# Side-chain replacements in a minibinder against an eL8/eL30/eS12/Gadd45 domain protein

The target, a ribosomal protein eL8/eL30/eS12/Gadd45 domain-containing protein from the Terrabacteria group: MNDWLKHLGLAHRAGKVVTGEDNIIYHIRAKKVELVIVASDASDNTKKKYFDKCAFYGIQCIEYGMIQDVSHAIGKANRVAVGITDTGFAKGLIAKILK

The starting 84-residue minibinder: NNMTVEDAKLKIRLFLINIKVHVRRAKKGELPEESYKGMIKFAKRILRLAKKFGLEGLPAAKQIKKQLKILEKYLKKVRKEKNQ

Predicted complex (target, then binder):
């Protein structure tokens, strides 16, 4: 498992990951999410939705990883996107993605 | 609590990835006007962060300036087409 996916798993176990479209959008609107990651193999409509919401509310949003890998890292199925709610965990993920 | 220079560098580098997605969508005619406005405001905030930390020379910051100019150019084109 890649370093960033291991870190995502740690963030999830610490309660710092939100999943589910309604829940992620709620956190975007409330500005309670530091980073949104949308899987690269998510549908174009899903990507547009998250990118447009994040742009409107000034939340960093990237396309990275695959649905299967993201889902596996947090012990879930069919998770097309995740929101990271903690500054420290978001920083750690960014550092691993950008290395 | 306090943002370090390294935290600012990461935020700036991540934002370059973010804005490039929106520029790609703009070039395809797929970017709504509200997303242009949001990303332009966001980019200006990131560039202000770069200035505060002395990071205007960072390659990512220079590239963000270029991407911002592209977004502004495409928004201007979209608005001109509405005036026909």
């Amino acid at each position: 498992m890649n370093d960033w996916l291991k870190h995502l798993g740690l963030a999830h176990r610490a309660g710092k990951v939100v999943t589910g479209e309604d829940n992620i959008i709620y956190h975007i609107r409330a500005k309670k999410v530091e980073l949104v990651i949308v899987a690269s193999d998510a549908s174009d409509n899903t990507k547009k939705k998250y990118f447009d919401k994040c742009a409107f509310y000034g939340i960093q949003c990237i396309e990275y990883g695959m649905i299967q890998d993201v889902s596996h890292a947090i012990g879930k199925a069919n998770r097309v996107a995740v929101g990271i709610t903690d500054t420290g965990f978001a920083k750690g993920l960014i550092a691993k993605i950008l290395k | 609590n306090n943002m370090t220079v390294e935290d600012a560098k990461l935020k700036i580098r991540l934002f370059l990835i973010n804005i490039k997605v929106h520029v790609r969508r703009a070039k395809k005619g797929e970017l709504p006007e509200e997303s242009y406005k949001g990303m332009i405001k966001f980019a200006k905030r990131i560039l202000r962060l770069a200035k505060k930390f002395g990071l205007e020379g960072l390659p990512a910051a220079k590239q963000i300036k270029k991407q911002l100019k592209i977004l502004e150019k495409y928004l201007k084109k979209v608005r001109k087409e509405k005036n026909q």

The target site combines helical residues (K48, F51, D52, C54, A55, F56, K91, I94, A95 and L98) with a loop (G58, I59 and Q60) that leads into a strand (C61 and I62). The binder meets it with helices 1 and 2 and their connecting loop.

Every structure and effect here is computed, and none is measured. Each step modifies the best design so far, called the reference, and is compared with it. Replacements are always in the binder.

## Step 1: S35R

S35, in binder helix 2, hydrogen-bonds to target D52. With arginine there, the design is predicted to bind much more weakly and has no reliable pose. Arginine could in principle pair with aspartate, but it is probably too long for a spot that serine already reaches.

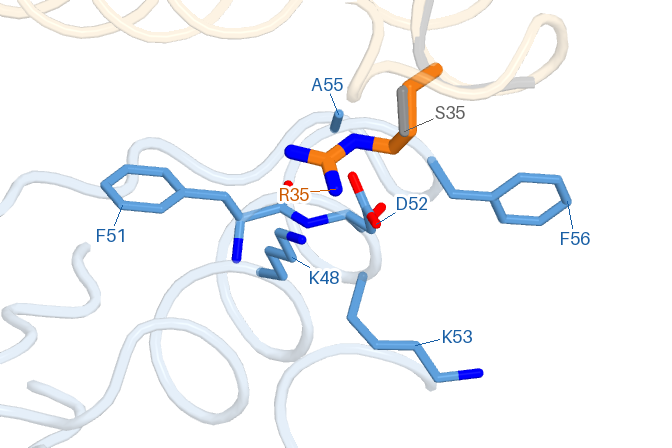
S35R laid onto the earlier pose near target F51, D52 and A55, with the old side chain gray, the new one orange and target residues blue. The close-ups each come from a single predicted structure, whose polar contacts are dashed; the text counts only contacts that most of the models share.

## Step 2: L14T

L14, in helix 1, rests against target Q60, I62 and I94. Threonine is computed to be strongly unfavorable, leaving the binder's placement uncertain. Its hydroxyl may be poorly suited to these largely nonpolar surroundings.

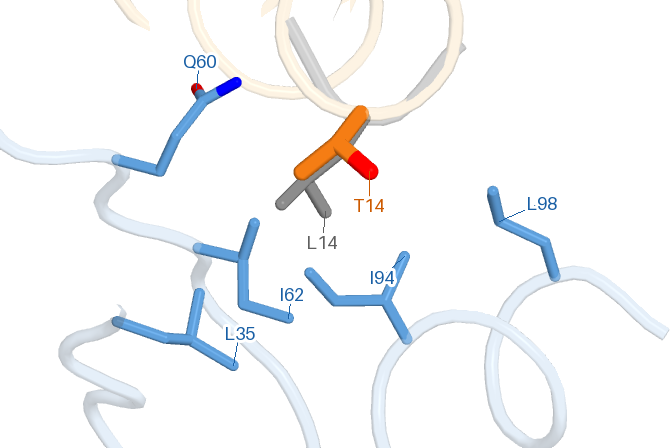
L14T with target Q60, I62, I94 and L98.

## Step 3: R13Y

R13, in helix 1, lies along target L98 and hydrogen-bonds to its backbone. The tyrosine variant underperforms badly in silico, and no dependable complex emerges. A rigid ring presumably cannot imitate arginine's flexible stem and hydrogen-bonding tip.

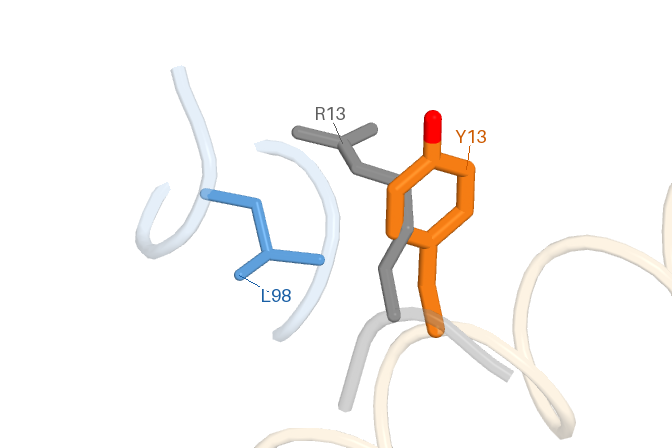
R13Y beside target L98.

## Step 4: M39W

M39, in helix 2, covers target A55. Tryptophan is expected to reduce affinity sharply. The model finds no convincing arrangement, perhaps because the indole is too bulky to lie where methionine does.

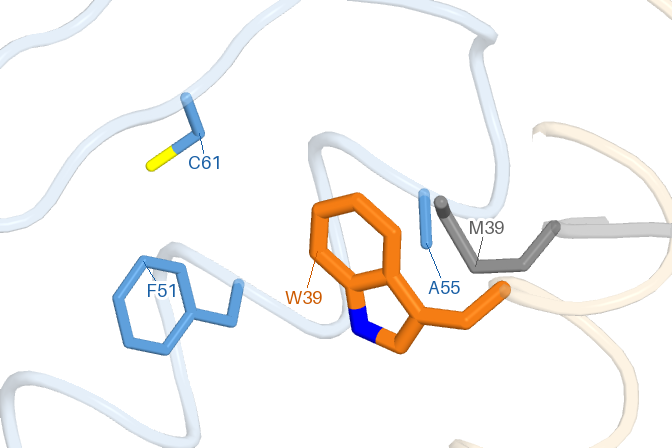
M39W with target F51, A55 and C61.

## Step 5: L14A

Here alanine replaces the helix 1 leucine that contacts target Q60, I62 and I94. The design is predicted to bind much more tightly and becomes the reference. A14 keeps only the I94 contact, so the contacts alone do not explain the gain. A small, helix-favoring residue may let the binder settle better without introducing threonine's hydroxyl.

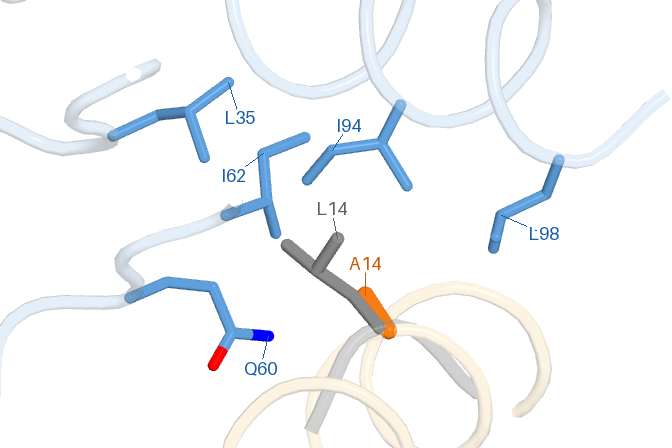
L14A with target Q60, I62, I94 and L98.

## Step 6: F42R

F42, in helix 2, lies across target G58, I59 and Q60. Arginine is computed to be highly unfavorable. The binder adopts a different pose, with R42 against target F51, which suggests that the ring helps hold it in register on the loop.

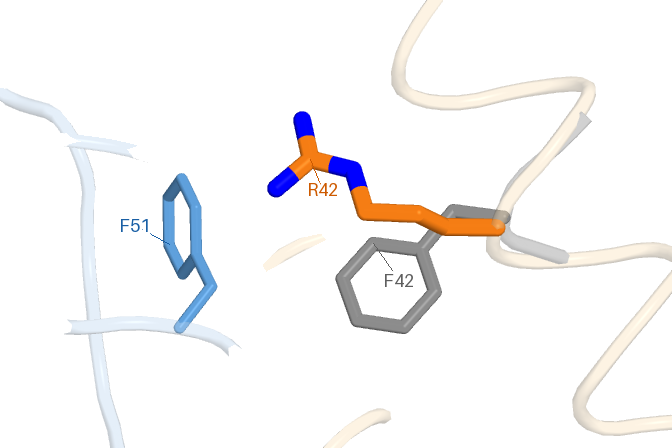
R42 of the F42R variant near target F51, with the old binder laid onto the new pose.

## Step 7: R13H

In the current reference, binder R13 leans on target L98. Histidine is expected to reduce affinity greatly. H13 still meets L98, but binder L10 loses target I94. As with tyrosine, a ring seems a poor substitute for the long, flexible chain.

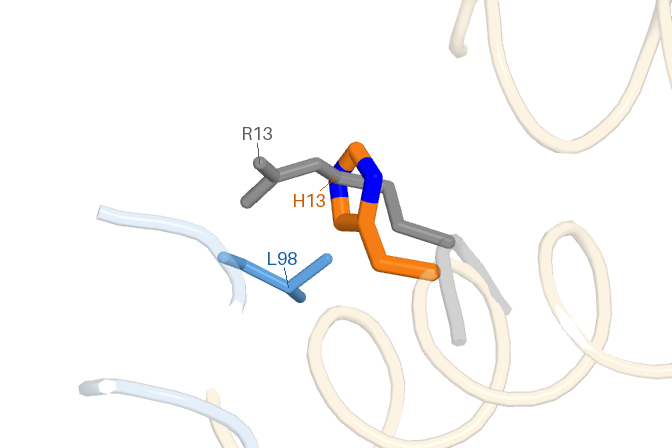
R13H beside target L98.

## Step 8: R25H

R25, in helix 1, forms a salt bridge with target D52, close to the like charge of target K48. The histidine variant is predicted to bind far more weakly and cannot be placed with confidence. Shorter and mostly neutral, histidine probably cannot maintain the ion pair.

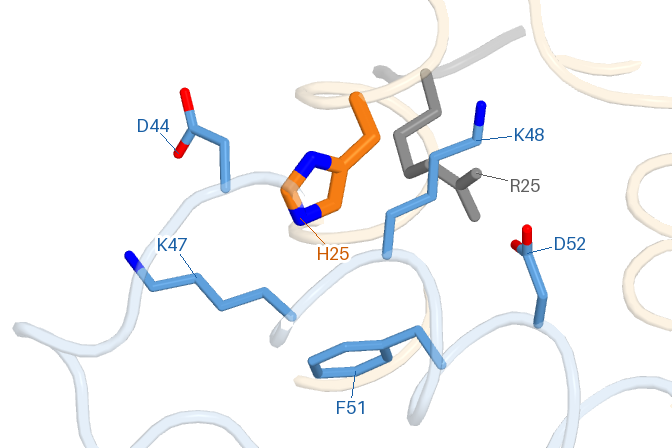
R25H with target K48, F51 and D52.

## Step 9: D7E

D7, in helix 1, sits against target K91 and forms a salt bridge with it. Glutamate underperforms by a wide margin in silico, yielding no trustworthy pose. Since the charge is unchanged, the extra methylene may spoil the geometry.

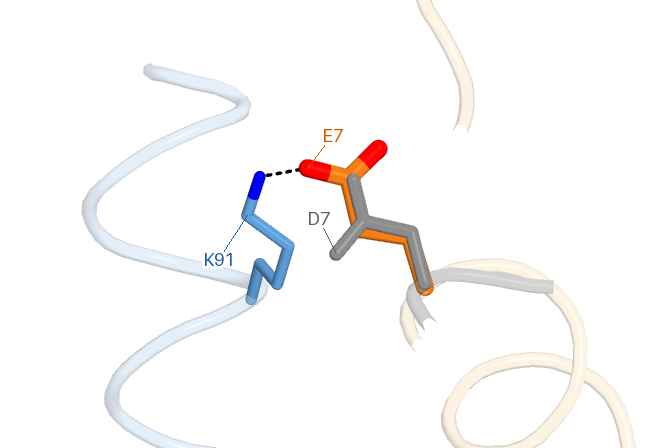
D7E beside target K91.

## Step 10: D7T, I17F and E30R

In helix 1, D7 pairs with target K91 and I17 now contacts target L98, while E30 in the binder loop grazes target K48. Together the replacements are computed to be very unfavorable, and the docking becomes uncertain. A lost salt bridge, a crowding ring or repulsion from K48 could each contribute.

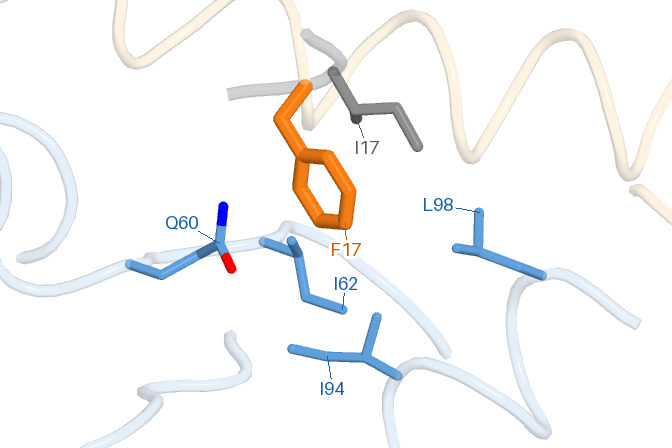
I17F with target Q60, I62, I94 and L98.

## Step 11: N18Q

N18, in helix 1, only brushes target F51, I59, Q60 and C61. Glutamine is expected to enhance affinity greatly, and this design becomes the reference. Q18 nestles against target F51, Q60 and C61 and hydrogen-bonds to the backbone of I59 and C61. One more methylene apparently brings the amide within reach of the main chain, outweighing the loss of binder F15's contact with target Q60.

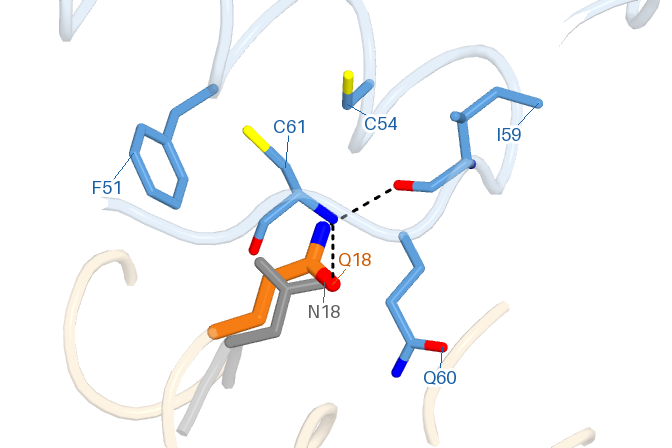
N18Q with target F51, I59, Q60 and C61.

## Step 12: P32N

P32, in the binder loop, rests on target D52. The asparagine variant is predicted to bind more weakly. N32 makes no persistent contact, and losing proline may also loosen the loop.

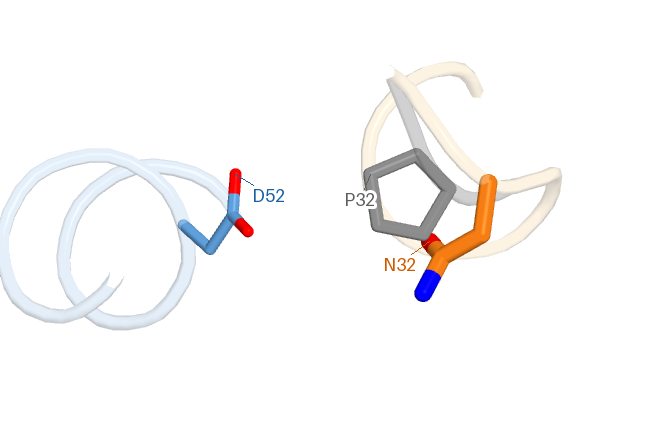
P32N near target D52.

## Step 13: R13Y, R25Q and E34K

In helix 1, R13 contacts target L98 and bonds to its backbone, and R25 lies against target K48. E34, in helix 2, touches target F56. The combination underperforms severely in silico.

Y13 keeps L98 without the hydrogen bond, Q25 scarcely reaches K48 or D52, and K34 stays on F56. Binder E30 gains a backbone hydrogen bond with target K48, but binder L10 loses target I94 and binder S35 loses its bond to target D52. R13Y is a plausible contributor given step 3, though its share cannot be separated.

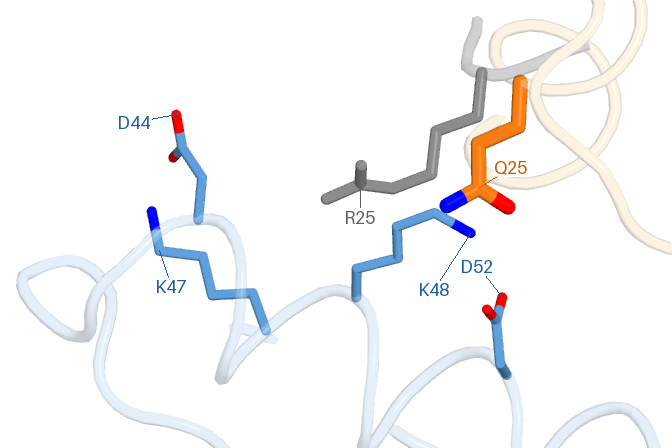
R25Q with target D44, K47, K48 and D52.

## Step 14: S35A

Alanine removes the helix 2 hydroxyl that bonds to target D52. This is computed to be unfavorable. A35 still touches D52, so the missing hydrogen bond is the likely cost. Taken with step 1, the position seems to need a side chain that is both small and polar.

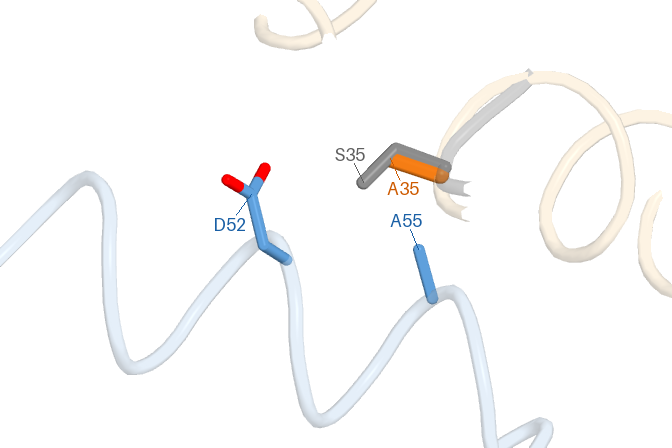
S35A with target D52 and A55.

## Step 15: H22L, E30D and F53H

H22, in helix 1, contacts target F51 and A55 and hydrogen-bonds to the F51 backbone. Binder loop residue E30 skims target K48, and F53 in helix 2 has no lasting target contact. The variant outperforms the reference in silico and takes its place.

L22 keeps only the F51 contact, D30 forms a salt bridge with K48, and H53 remains uninvolved. Both the new ion pair and leucine against an aromatic ring make chemical sense, but no single replacement can be credited.

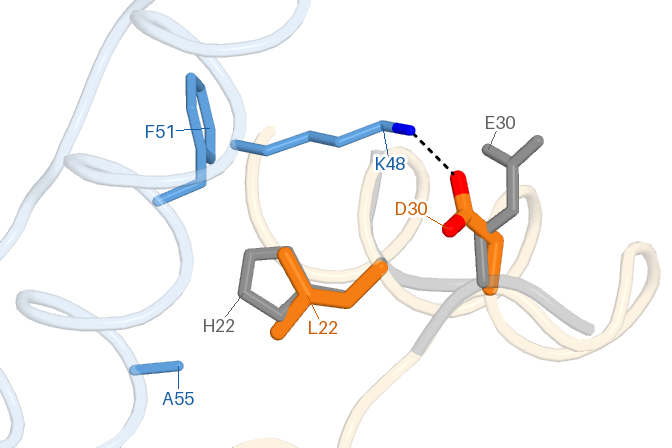
H22L and E30D with target K48, F51 and A55.

## Step 16: V21L, E34F and F42S

V21, in helix 1, contacts target F51. In helix 2, E34 meets target F56 and F42 spans target G58, I59 and Q60. This set is expected to reduce affinity substantially.

L21 stays on F51, F34 touches D52 and F56, and binder D30 gains contact with target K48, but S42 hardly reaches even G58. Uncovering the target loop is a likely cost, although this step does not isolate it.

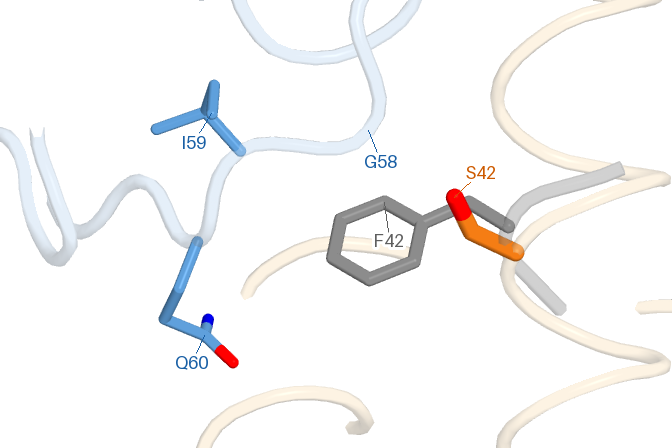
F42S with target G58, I59 and Q60.

## Step 17: A14V, E34Q and F42Y

A14, in helix 1, now has only glancing contact with target Q60, I62, I94 and L98. In helix 2, E34 touches target F56 and F42 covers target G58 to Q60. Predicted binding is essentially unchanged, so the reference stays.

V14 engages Q60, I94 and L98, and Q34 keeps F56. Y42 lies over G58 and I59 and hydrogen-bonds to the Q60 backbone. The added contacts bring no net gain, though opposing effects could be cancelling.

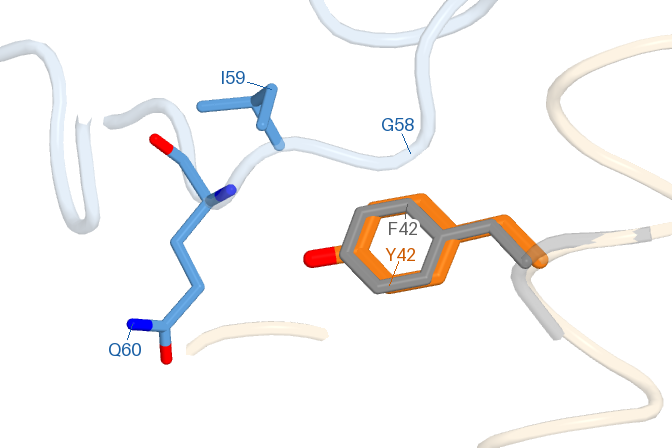
F42Y with target G58, I59 and Q60.

## Step 18: V21L

Leucine alone replaces the helix 1 valine that touches target F51. The change is computed to be about neutral and is not kept. L21 retains that contact, so either aliphatic side chain appears adequate. The loss in step 16 therefore probably involves E34F, F42S or both.

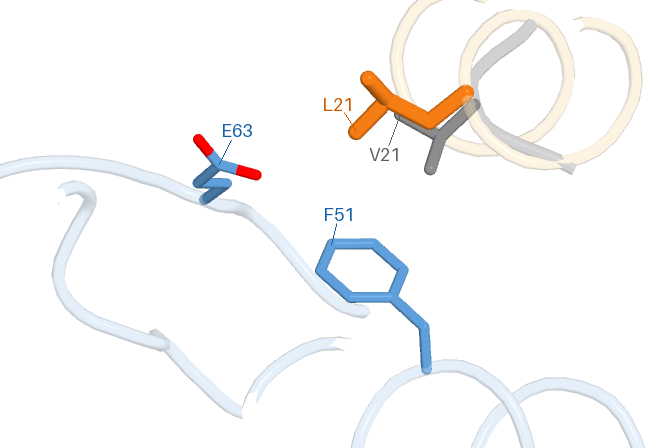
V21L with target F51 and E63.

## The resulting design

The best design, from step 15, carries L14A, N18Q, H22L, E30D and F53H: NNMTVEDAKLKIRAFLIQIKVLVRRAKKGDLPEESYKGMIKFAKRILRLAKKHGLEGLPAAKQIKKQLKILEKYLKKVRKEKNQ

It has a confidently modelled interface and is predicted to bind much more tightly than the starting design.

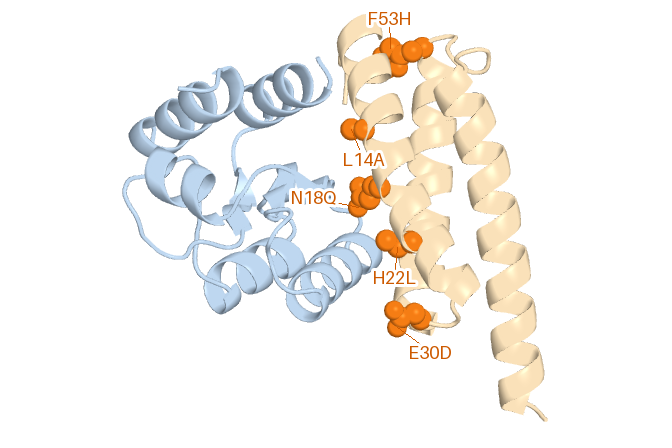
The whole final complex, with the target pale blue, the binder pale orange and side chains that differ from the start as orange spheres.

## What this target wants from a binder

At the center, the predictions favor glutamine at binder position 18, reaching the backbone of target I59 and C61, with aliphatic residues at 21 and 22 against target F51. They favor methionine over tryptophan at 39, on target A55, and an aromatic ring at 42 over the target loop, where binder R45 also bonds to the G58 backbone.

Around target D52, they favor binder R25 for the salt bridge, S35 for the hydrogen bond and P32 for close contact. Binder D30 pairs with target K48, though it arrived with other replacements. At the other end, the modelled interface uses binder D7 against target K91, L10 against A95 and R13 along L98, with alanine preferred to leucine at 14.

The predictions argue against rings at binder position 13, threonine at 14, histidine at 25, asparagine at 32, bulk at 35 or 39, and arginine at 42. Side-chain length deserves as much attention as chemistry, since one extra methylene is computed to help greatly at position 18 and to hurt greatly at position 7.